The target was the ABM domain-containing protein from Pyricularia.

Target sequence: MSTTKVKSQKCTFLVSCTLHHGKTDEYLAVMQRVIEYLSKEEPDFLHIEMMRAEDSPNKITYLEHWAKPVDAVLKTLSSHQQLGEYLKAIEPLLAEKRHVEFLQSFGGPWARTRDGNFSKM

Starting binder sequence: NMSKRMKRLVKVAKKLFKFVGDTEPDEDSDDFQGLMILLTWIVQVDNEKDRDRIIKLAAKFLLKQFPKSKKTEKEVIKEIKKLIKEYEKQ

Predicted starting complex, target first:
């Protein structure tokens, strides 16, 4: 008999983008639809924060956390045809390809949120 | 309107469907869009080990779509690496 239960792992994607000048608002509008779609469809999509470089309005960085390991997230994303449509909408806005790094958060005492600050939306 | 990068990546995906399944893909299909998502991740990841990890996933994805394919996972991985290398030279 096997009693081994694989515990859900987590992963973090750190993504950086350089947009064509003047395209930031359009990019954010598409990404808002992506975020809404994933928030509705994927309970393991835990968190995303999108940020702009302080001195470069067309440089965007975002961080997303998942309650799944990288391979499972990638399989999940590839199963959503609608994400392919968002990808088609995003690509013309990018001046160059996006860059992605896979990370593991430490969690626990090294992840702290003061209540209300990021969730007032 | 697809970007030049996206048009080139669509060509990679079509070549992979033909390599694995000997068929012209329907670009609007779930299978094609799923491969496009994986290929986009492959070209965006700079770390070679993480990239190879995604290439392996893409190979398994392709073989799942074509269960009668005579290609092995290793052969599909090699073809993906070859086509991505060609893509990146452009």
């Amino acid at each position: 008999m096997s009693t081994t239960k694989v515990k859900s792992q987590k992963c973090t994607f750190l993504v950086s983008c350089t947009l064509h000048h003047g395209k930031t608002d359009e990019y954010l509008a598409v990404m808002q639809r992506v975020i809404e779609y994933l928030s509705k469809e994927e309970p393991d999509f835990l968190h995303i924060e999108m940020m702009r470089a302080e001195d470069s309005p067309n440089k965007i960085t975002y961080l997303e956390h998942w309650a799944k390991p990288v391979d499972a997230v990638l399989k999940t994303l590839s199963s959503h045809q609608q994400l392919g449509e968002y990808l088609k909408a995003i690509e013309p806005l990018l001046a160059e390809k996006r860059h992605v790094e896979f990370l593991q958060s430490f969690g626990g005492p090294w992840a702290r949120t003061r209540d209300g600050n990021f969730s007032k939306m | 309107n697809m970007s030049k990068r996206m048009k080139r990546l669509v060509k990679v995906a079509k070549k992979l469907f033909k390599f694995v399944g000997d068929t012209e893909p329907d670009e609007d299909s779930d299978d094609f869009q799923g491969l496009m998502i994986l290929l986009t991740w492959i070209v965006q990841v700079d770390n070679e080990k993480d990239r190879d990890r995604i290439i392996k996933l893409a190979a398994k994805f392709l073989l799942k779509q074509f269960p009668k394919s005579k290609k092995t996972e290793k052969e599909v991985i090699k073809e993906i690496k070859k086509l991505i290398k060609e893509y990146e030279k452009q």

All structures and binding effects described here were predicted by computation, and none was measured.

The D30A substitution was predicted to enhance affinity for the target greatly. Asp30, in the binder's second helix, had only grazed the target's Gln81, whereas alanine settled against it. A small, uncharged side chain that favours a helix probably fitted this edge of the site better than a carboxylate. The candidate became the running best.

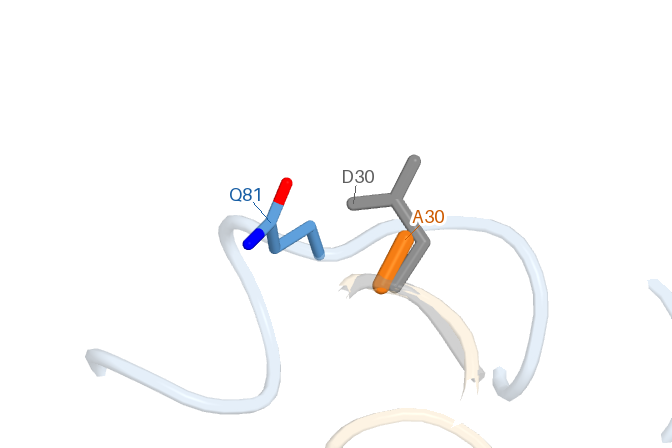
D30A beside the target's Gln81, with the old side chain in gray, the new one in orange and target residues in blue. The close-ups each come from a single predicted structure, whose polar contacts are dashed; only those that persist from model to model count as bonds in the text.

Benchmarked against the running best, the D50N variant ranked lower for predicted binding and was dropped. In the binder's third helix, asparagine rested against the target's Phe102 just as aspartate had. Elsewhere, the binder's Gln33 lost a hydrogen bond to the target's Glu85. The negative charge may have mattered, but the local contacts did not show why.

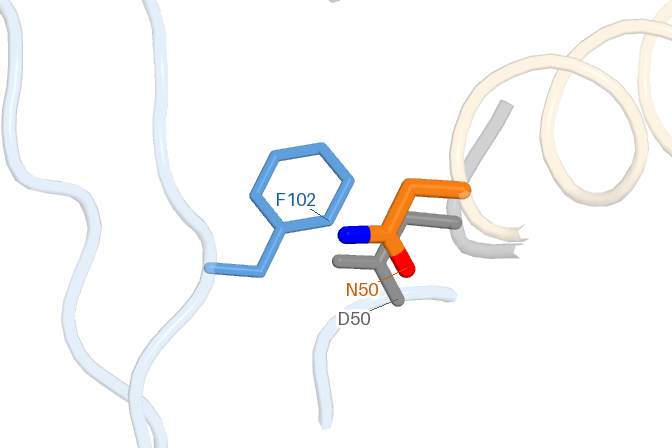
D50N and the target's Phe102.

With I37M and F61L together, the modelled interaction was strongly disfavoured, and neither was kept. Ile37, in the binder's second helix, had nestled among the target's Leu77, Ser78, Leu83 and Gly84. Methionine lost Gly84, and the binder's Trp41 parted from the target's Phe102. Position 61, in the third helix, only skimmed the target's Ser78 with either side chain. Flexible methionine may have filled the patch less well than branched isoleucine, although F61L could also have contributed.

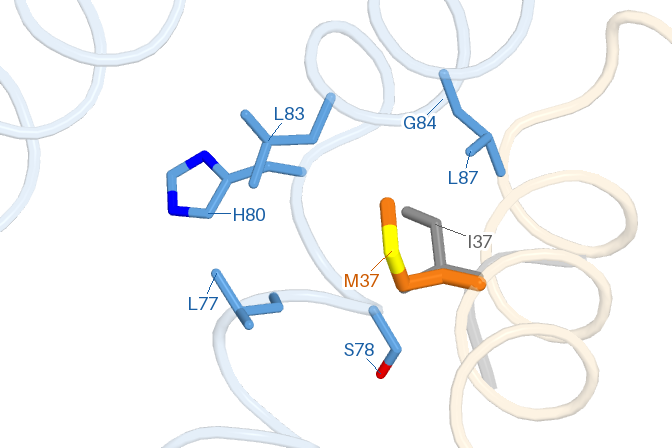
I37M among the target's Leu77, Ser78, Leu83 and Gly84.

Predicted affinity after M6E stood far below that of the running best, so methionine stayed. From the binder's first helix, Met6 had lain across the target's Leu87 and Glu91. Glutamate left both for the target's Lys88, and the hydrogen bond from the binder's Gln33 to the target's Glu85 was lost. An acid was probably ill suited to a spot between a leucine and another acid.

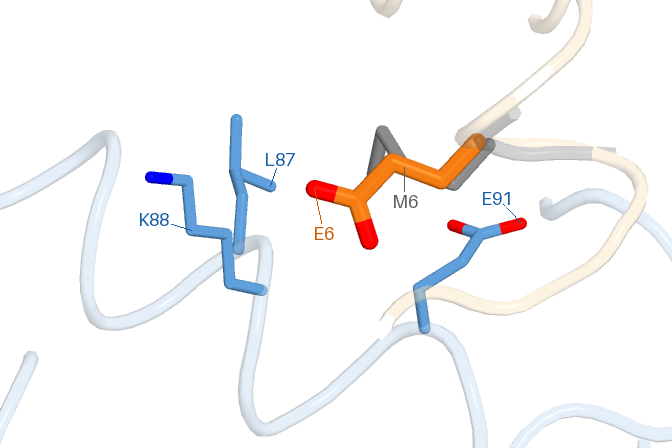
M6E with the target's Leu87, Lys88 and Glu91.

With L38K, affinity was expected to decrease sharply, and the candidate was discarded. Leu38, in the binder's second helix, had covered the target's Leu74 and Ser78. Lysine made a hydrogen bond to Ser78 but gave up Leu74, while the binder's Ile37 lost the target's Leu77 and Gly84. The polar bond apparently could not repay the loss of hydrophobic packing.

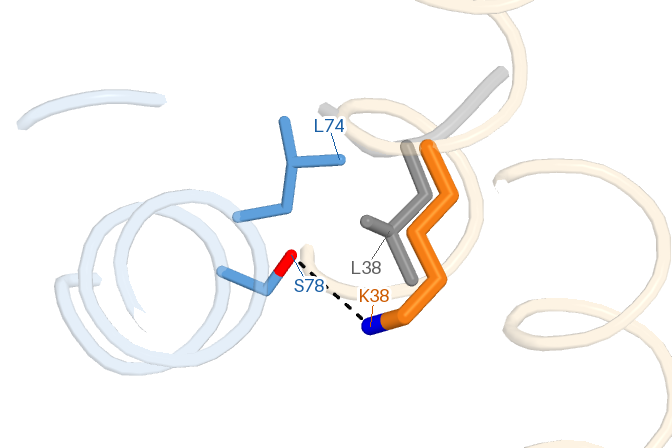
L38K with the target's Leu74 and Ser78.

The Q44E substitution was roughly neutral with respect to predicted affinity and was not carried forward. At the end of the binder's second helix, glutamate turned a hydrogen bond with the target's Arg98 into a salt bridge, preserving the side-chain contacts with Arg98 and Val100 and the backbone pairing with Val100. The binder's Arg5, however, lost its hydrogen bond to the backbone of the target's Glu91, which may have offset any gain.

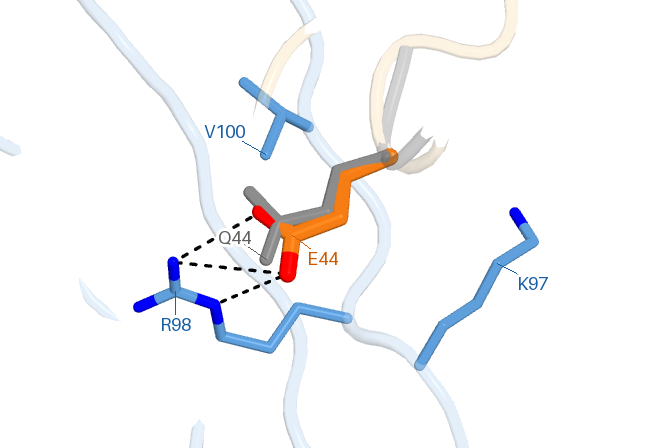
Q44E with the target's Arg98 and Val100.

Against the running best, the variant combining I37V and R53K ranked far lower for predicted binding and was set aside. The shorter valine retained the target's Leu77 and Ser78 but no longer reached Leu83 or Gly84. In the binder's third helix, Arg53 had touched the target's Val70 and formed a salt bridge with Asp71, whereas lysine held no lasting contact. The binder's Arg5 again lost its bond to the target's Glu91 backbone. This candidate alone could not assign the cost to either substitution.

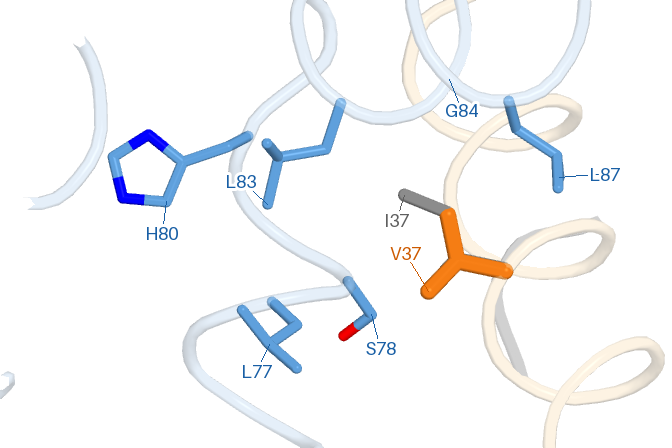
I37V with the target's Leu77, Ser78, Leu83 and Gly84.

Under the G34Q variant, the computed interaction was heavily disfavoured, so glycine remained. Gly34, in the binder's second helix, had scarcely met the target's Ser78, while glutamine pressed against it and formed a hydrogen bond. Meanwhile the binder's Asp28 lost its backbone hydrogen bond to the target's Gln81, and the binder's Ile37 lost the target's Leu77. The added bulk probably wedged the surfaces apart.

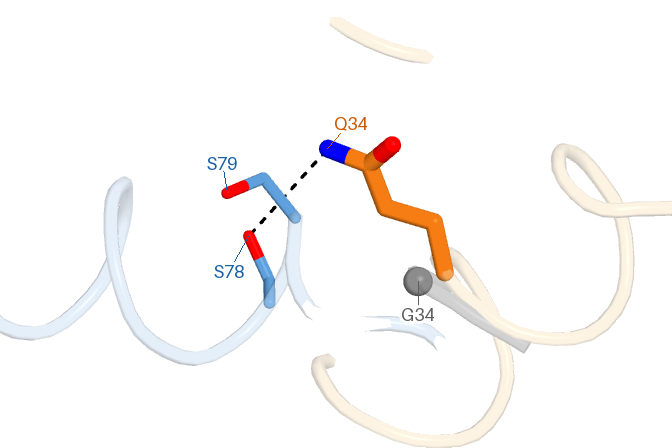
G34Q beside the target's Ser78 and Ser79.

Predicted affinity after Q33L stood above that of the running best, and this candidate took its place. Gln33, in the binder's second helix, had touched the target's Gln81 and hydrogen-bonded to Glu85. Leucine instead lay against the target's Gly84 and Glu85, plausibly because glycine leaves a flat patch of helix that a nonpolar side chain can cover. The gain came despite like charges drawing close: the binder's Asp28 to the target's Glu85, and the binder's Lys64 to the target's Lys75.

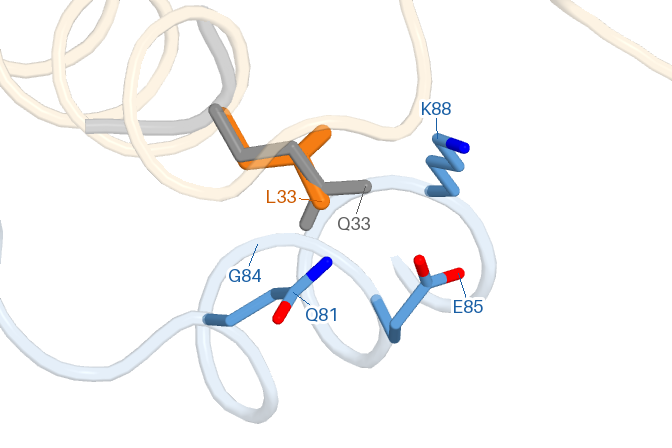
Q33L with the target's Gln81, Gly84, Glu85 and Lys88.

With W41F and Q44D together, affinity was expected to increase, and both entered the running best. In the binder's second helix, Phe41 kept tryptophan's contacts with the target's hydrophobic Phe13, Leu74, Leu77 and Val100, but not Phe102. Asp44 formed a salt bridge with the target's Arg98 and a hydrogen bond to its backbone. It retained backbone pairing with the target's Val100, though it lost side-chain contact there and lay near the acidic Glu91.

The binder's Ile37, Val43 and Asp46 also gained contact with the target's Leu87, Lys97 and His99 respectively, and the binder's Lys64 no longer crowded the target's Lys75. The smaller side chains may have let the helix seat more closely, but neither substitution could be credited separately.

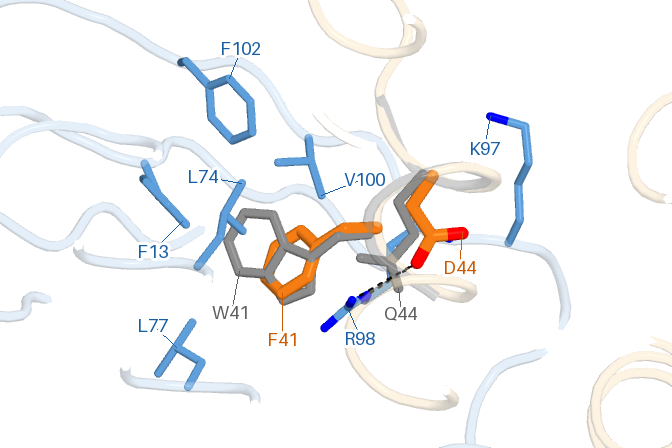
W41F and Q44D with the target's Phe13, Leu74, Leu77, Arg98, Val100 and Phe102.

The T40S substitution was about neutral for predicted affinity and was not adopted. Serine, in the binder's second helix, touched the target's Leu87 as threonine had, suggesting that the methyl group was dispensable. The binder's Val43 slipped from the target's Lys97, and its Asp44 lost the bond to the target's Arg98 backbone, without evident cost.

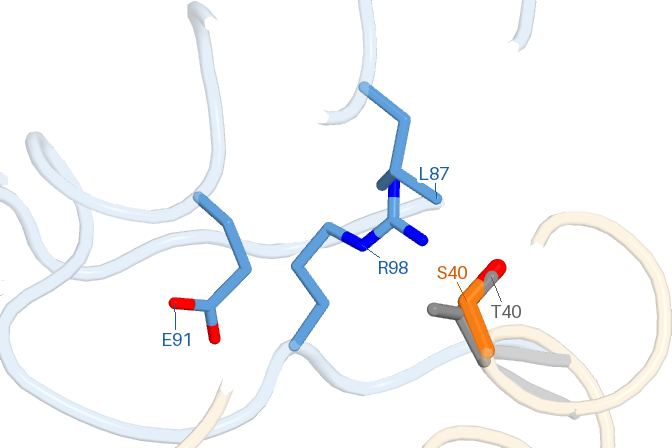
T40S with the target's Leu87, Glu91 and Arg98.

Compared with the running best, the K60E variant ranked about equally for predicted binding, and lysine was retained. Neither side chain at this position in the binder's third helix engaged the target consistently, which probably explained why charge reversal was tolerated. The binder's Val43 again lost the target's Lys97.

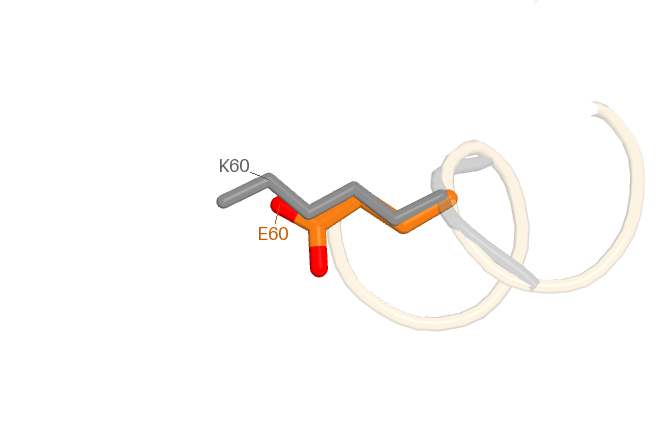
K60E, with no target residue near enough to draw.

Under the I54V variant, the modelled interaction was essentially unaffected, and the running best stood. Valine, in the binder's third helix, preserved isoleucine's contacts with the target's Leu74 and Phe102. The binder's Phe41 gained the target's Phe102, perhaps making up for the smaller side chain, while the binder's Val43 lost the target's Lys97.

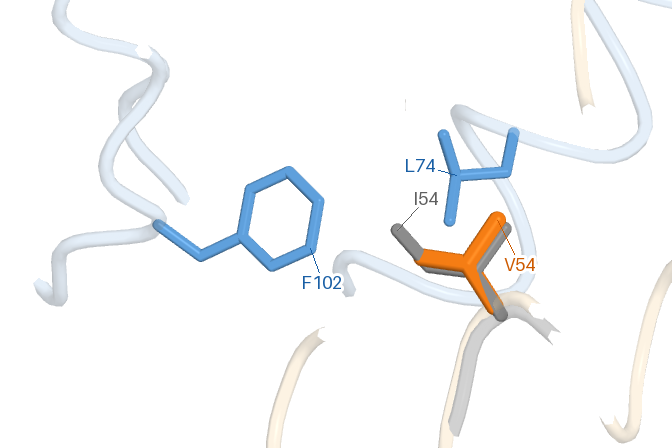
I54V with the target's Leu74 and Phe102.

Predicted affinity after E24P stood about level with that of the running best, so it was not taken up. This binder loop position made no persistent target contact as either glutamate or the more rigid proline. Elsewhere, the binder's Met6 gained the target's Lys88 and its Leu38 lost the target's Leu74, with little net effect.

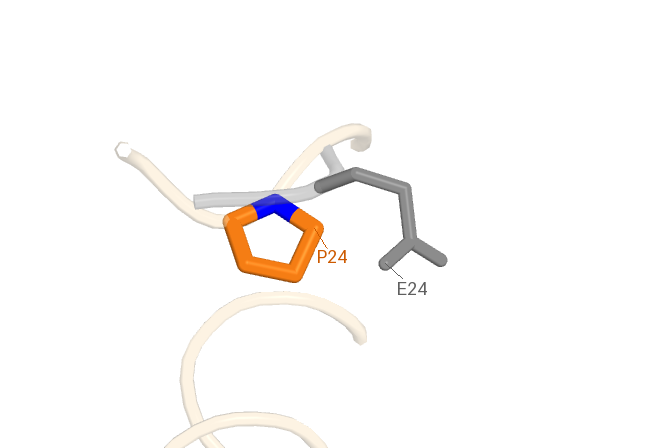
E24P, with no target residue close enough to show.

With R53K and I54V together, affinity was expected to stay put, and neither was kept. Lys53 gave up arginine's contacts with the target's Val70 and Asp71, including the salt bridge. Val54 held the target's Leu74 and Phe102, and the binder's Phe41 again reached Phe102. Since I54V alone had been neutral, the salt bridge appeared dispensable. That pointed to I37V as the likelier cause of the earlier drop, although the running best had changed in between.

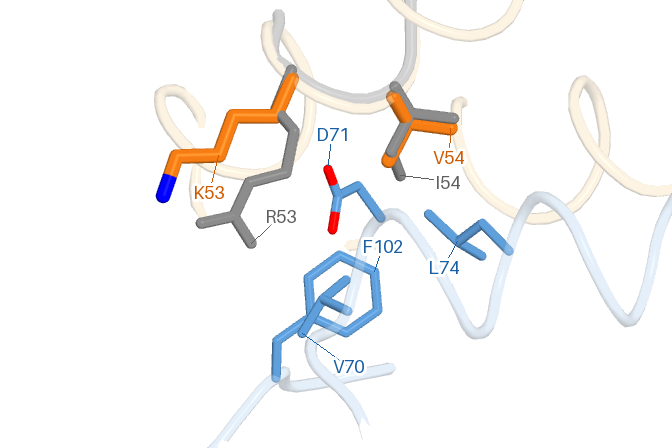
R53K and I54V with the target's Val70, Asp71, Leu74 and Phe102.

The N1S substitution left predicted affinity about the same and was not retained. At the binder's amino terminus, both small polar residues merely brushed the target's Pro92, so there was probably little to gain or lose.

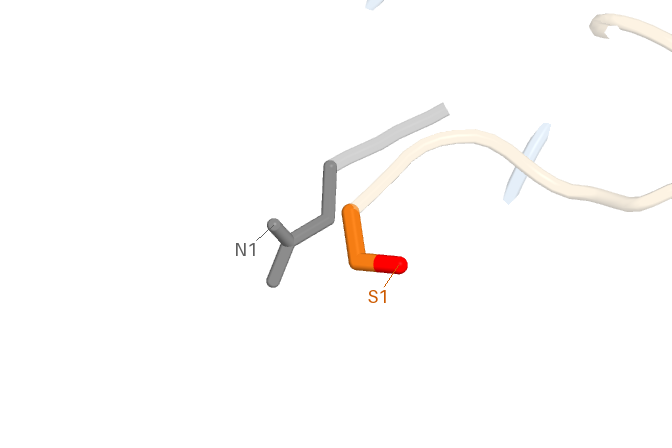
N1S, with no target residue within drawing range.

Benchmarked against the running best, the variant with D46E and I54V ranked about equally for predicted binding and did not replace it. In the loop after the binder's second helix, glutamate preserved aspartate's salt bridge with the target's Lys97, hydrogen bond and contact with His99, and backbone pairing with Val100, and also reached Glu101. Val54 kept its contacts as before, with the binder's Phe41 again touching the target's Phe102. Either acid seemed to serve at position 46.

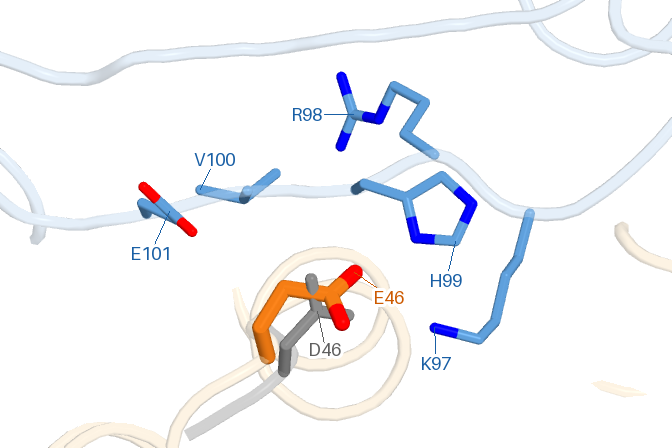
D46E with the target's Lys97, His99, Val100 and Glu101.

The overall best design carried D30A, Q33L, W41F and Q44D. Its predicted binding was far better than that of the starting binder, and its interface was modelled with confidence.

Final binder sequence: NMSKRMKRLVKVAKKLFKFVGDTEPDEDSADFLGLMILLTFIVDVDNEKDRDRIIKLAAKFLLKQFPKSKKTEKEVIKEIKKLIKEYEKQ

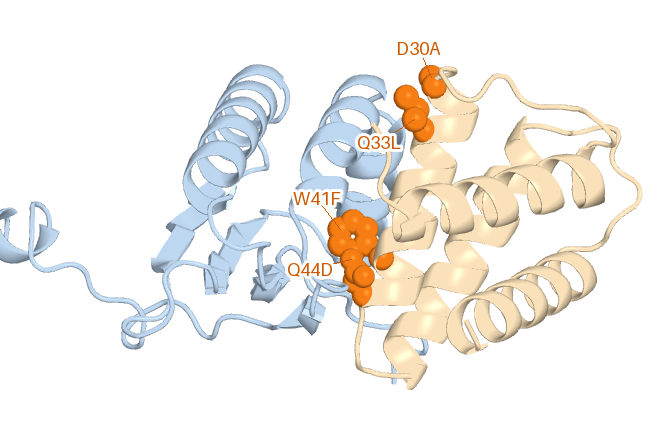
The final complex, with the target in pale blue, the binder in pale orange and the side chains that differ from the start as orange spheres.

For this target, the predictions favoured a largely nonpolar face on the binder's second helix: alanine at 30 against the target's Gln81, leucine at 33 over Gly84 and Glu85, isoleucine at 37 among Leu77, Leu83 and Leu87, leucine at 38 on Leu74, and an aromatic ring at 41 against Phe13 and Val100. Flanking that face, they favoured methionine at 6 on the target's Leu87, aspartate over asparagine at 50, and isoleucine or valine at 54 on Leu74 and Phe102. Along the target's Lys97 to Val100, the favoured design combined backbone pairing with acids at binder positions 44 and 46, though Asp44 was tried only alongside Phe41.

The predictions disfavoured charged replacements at binder positions 6 and 38, bulk in place of Gly34 and, less certainly, reshaping Ile37. The substitutions tried at 1, 24, 40 and 60, and probably at 53, mattered little. New hydrogen bonds to the target's Ser78 were no help to predicted binding when they came at the expense of hydrophobic packing.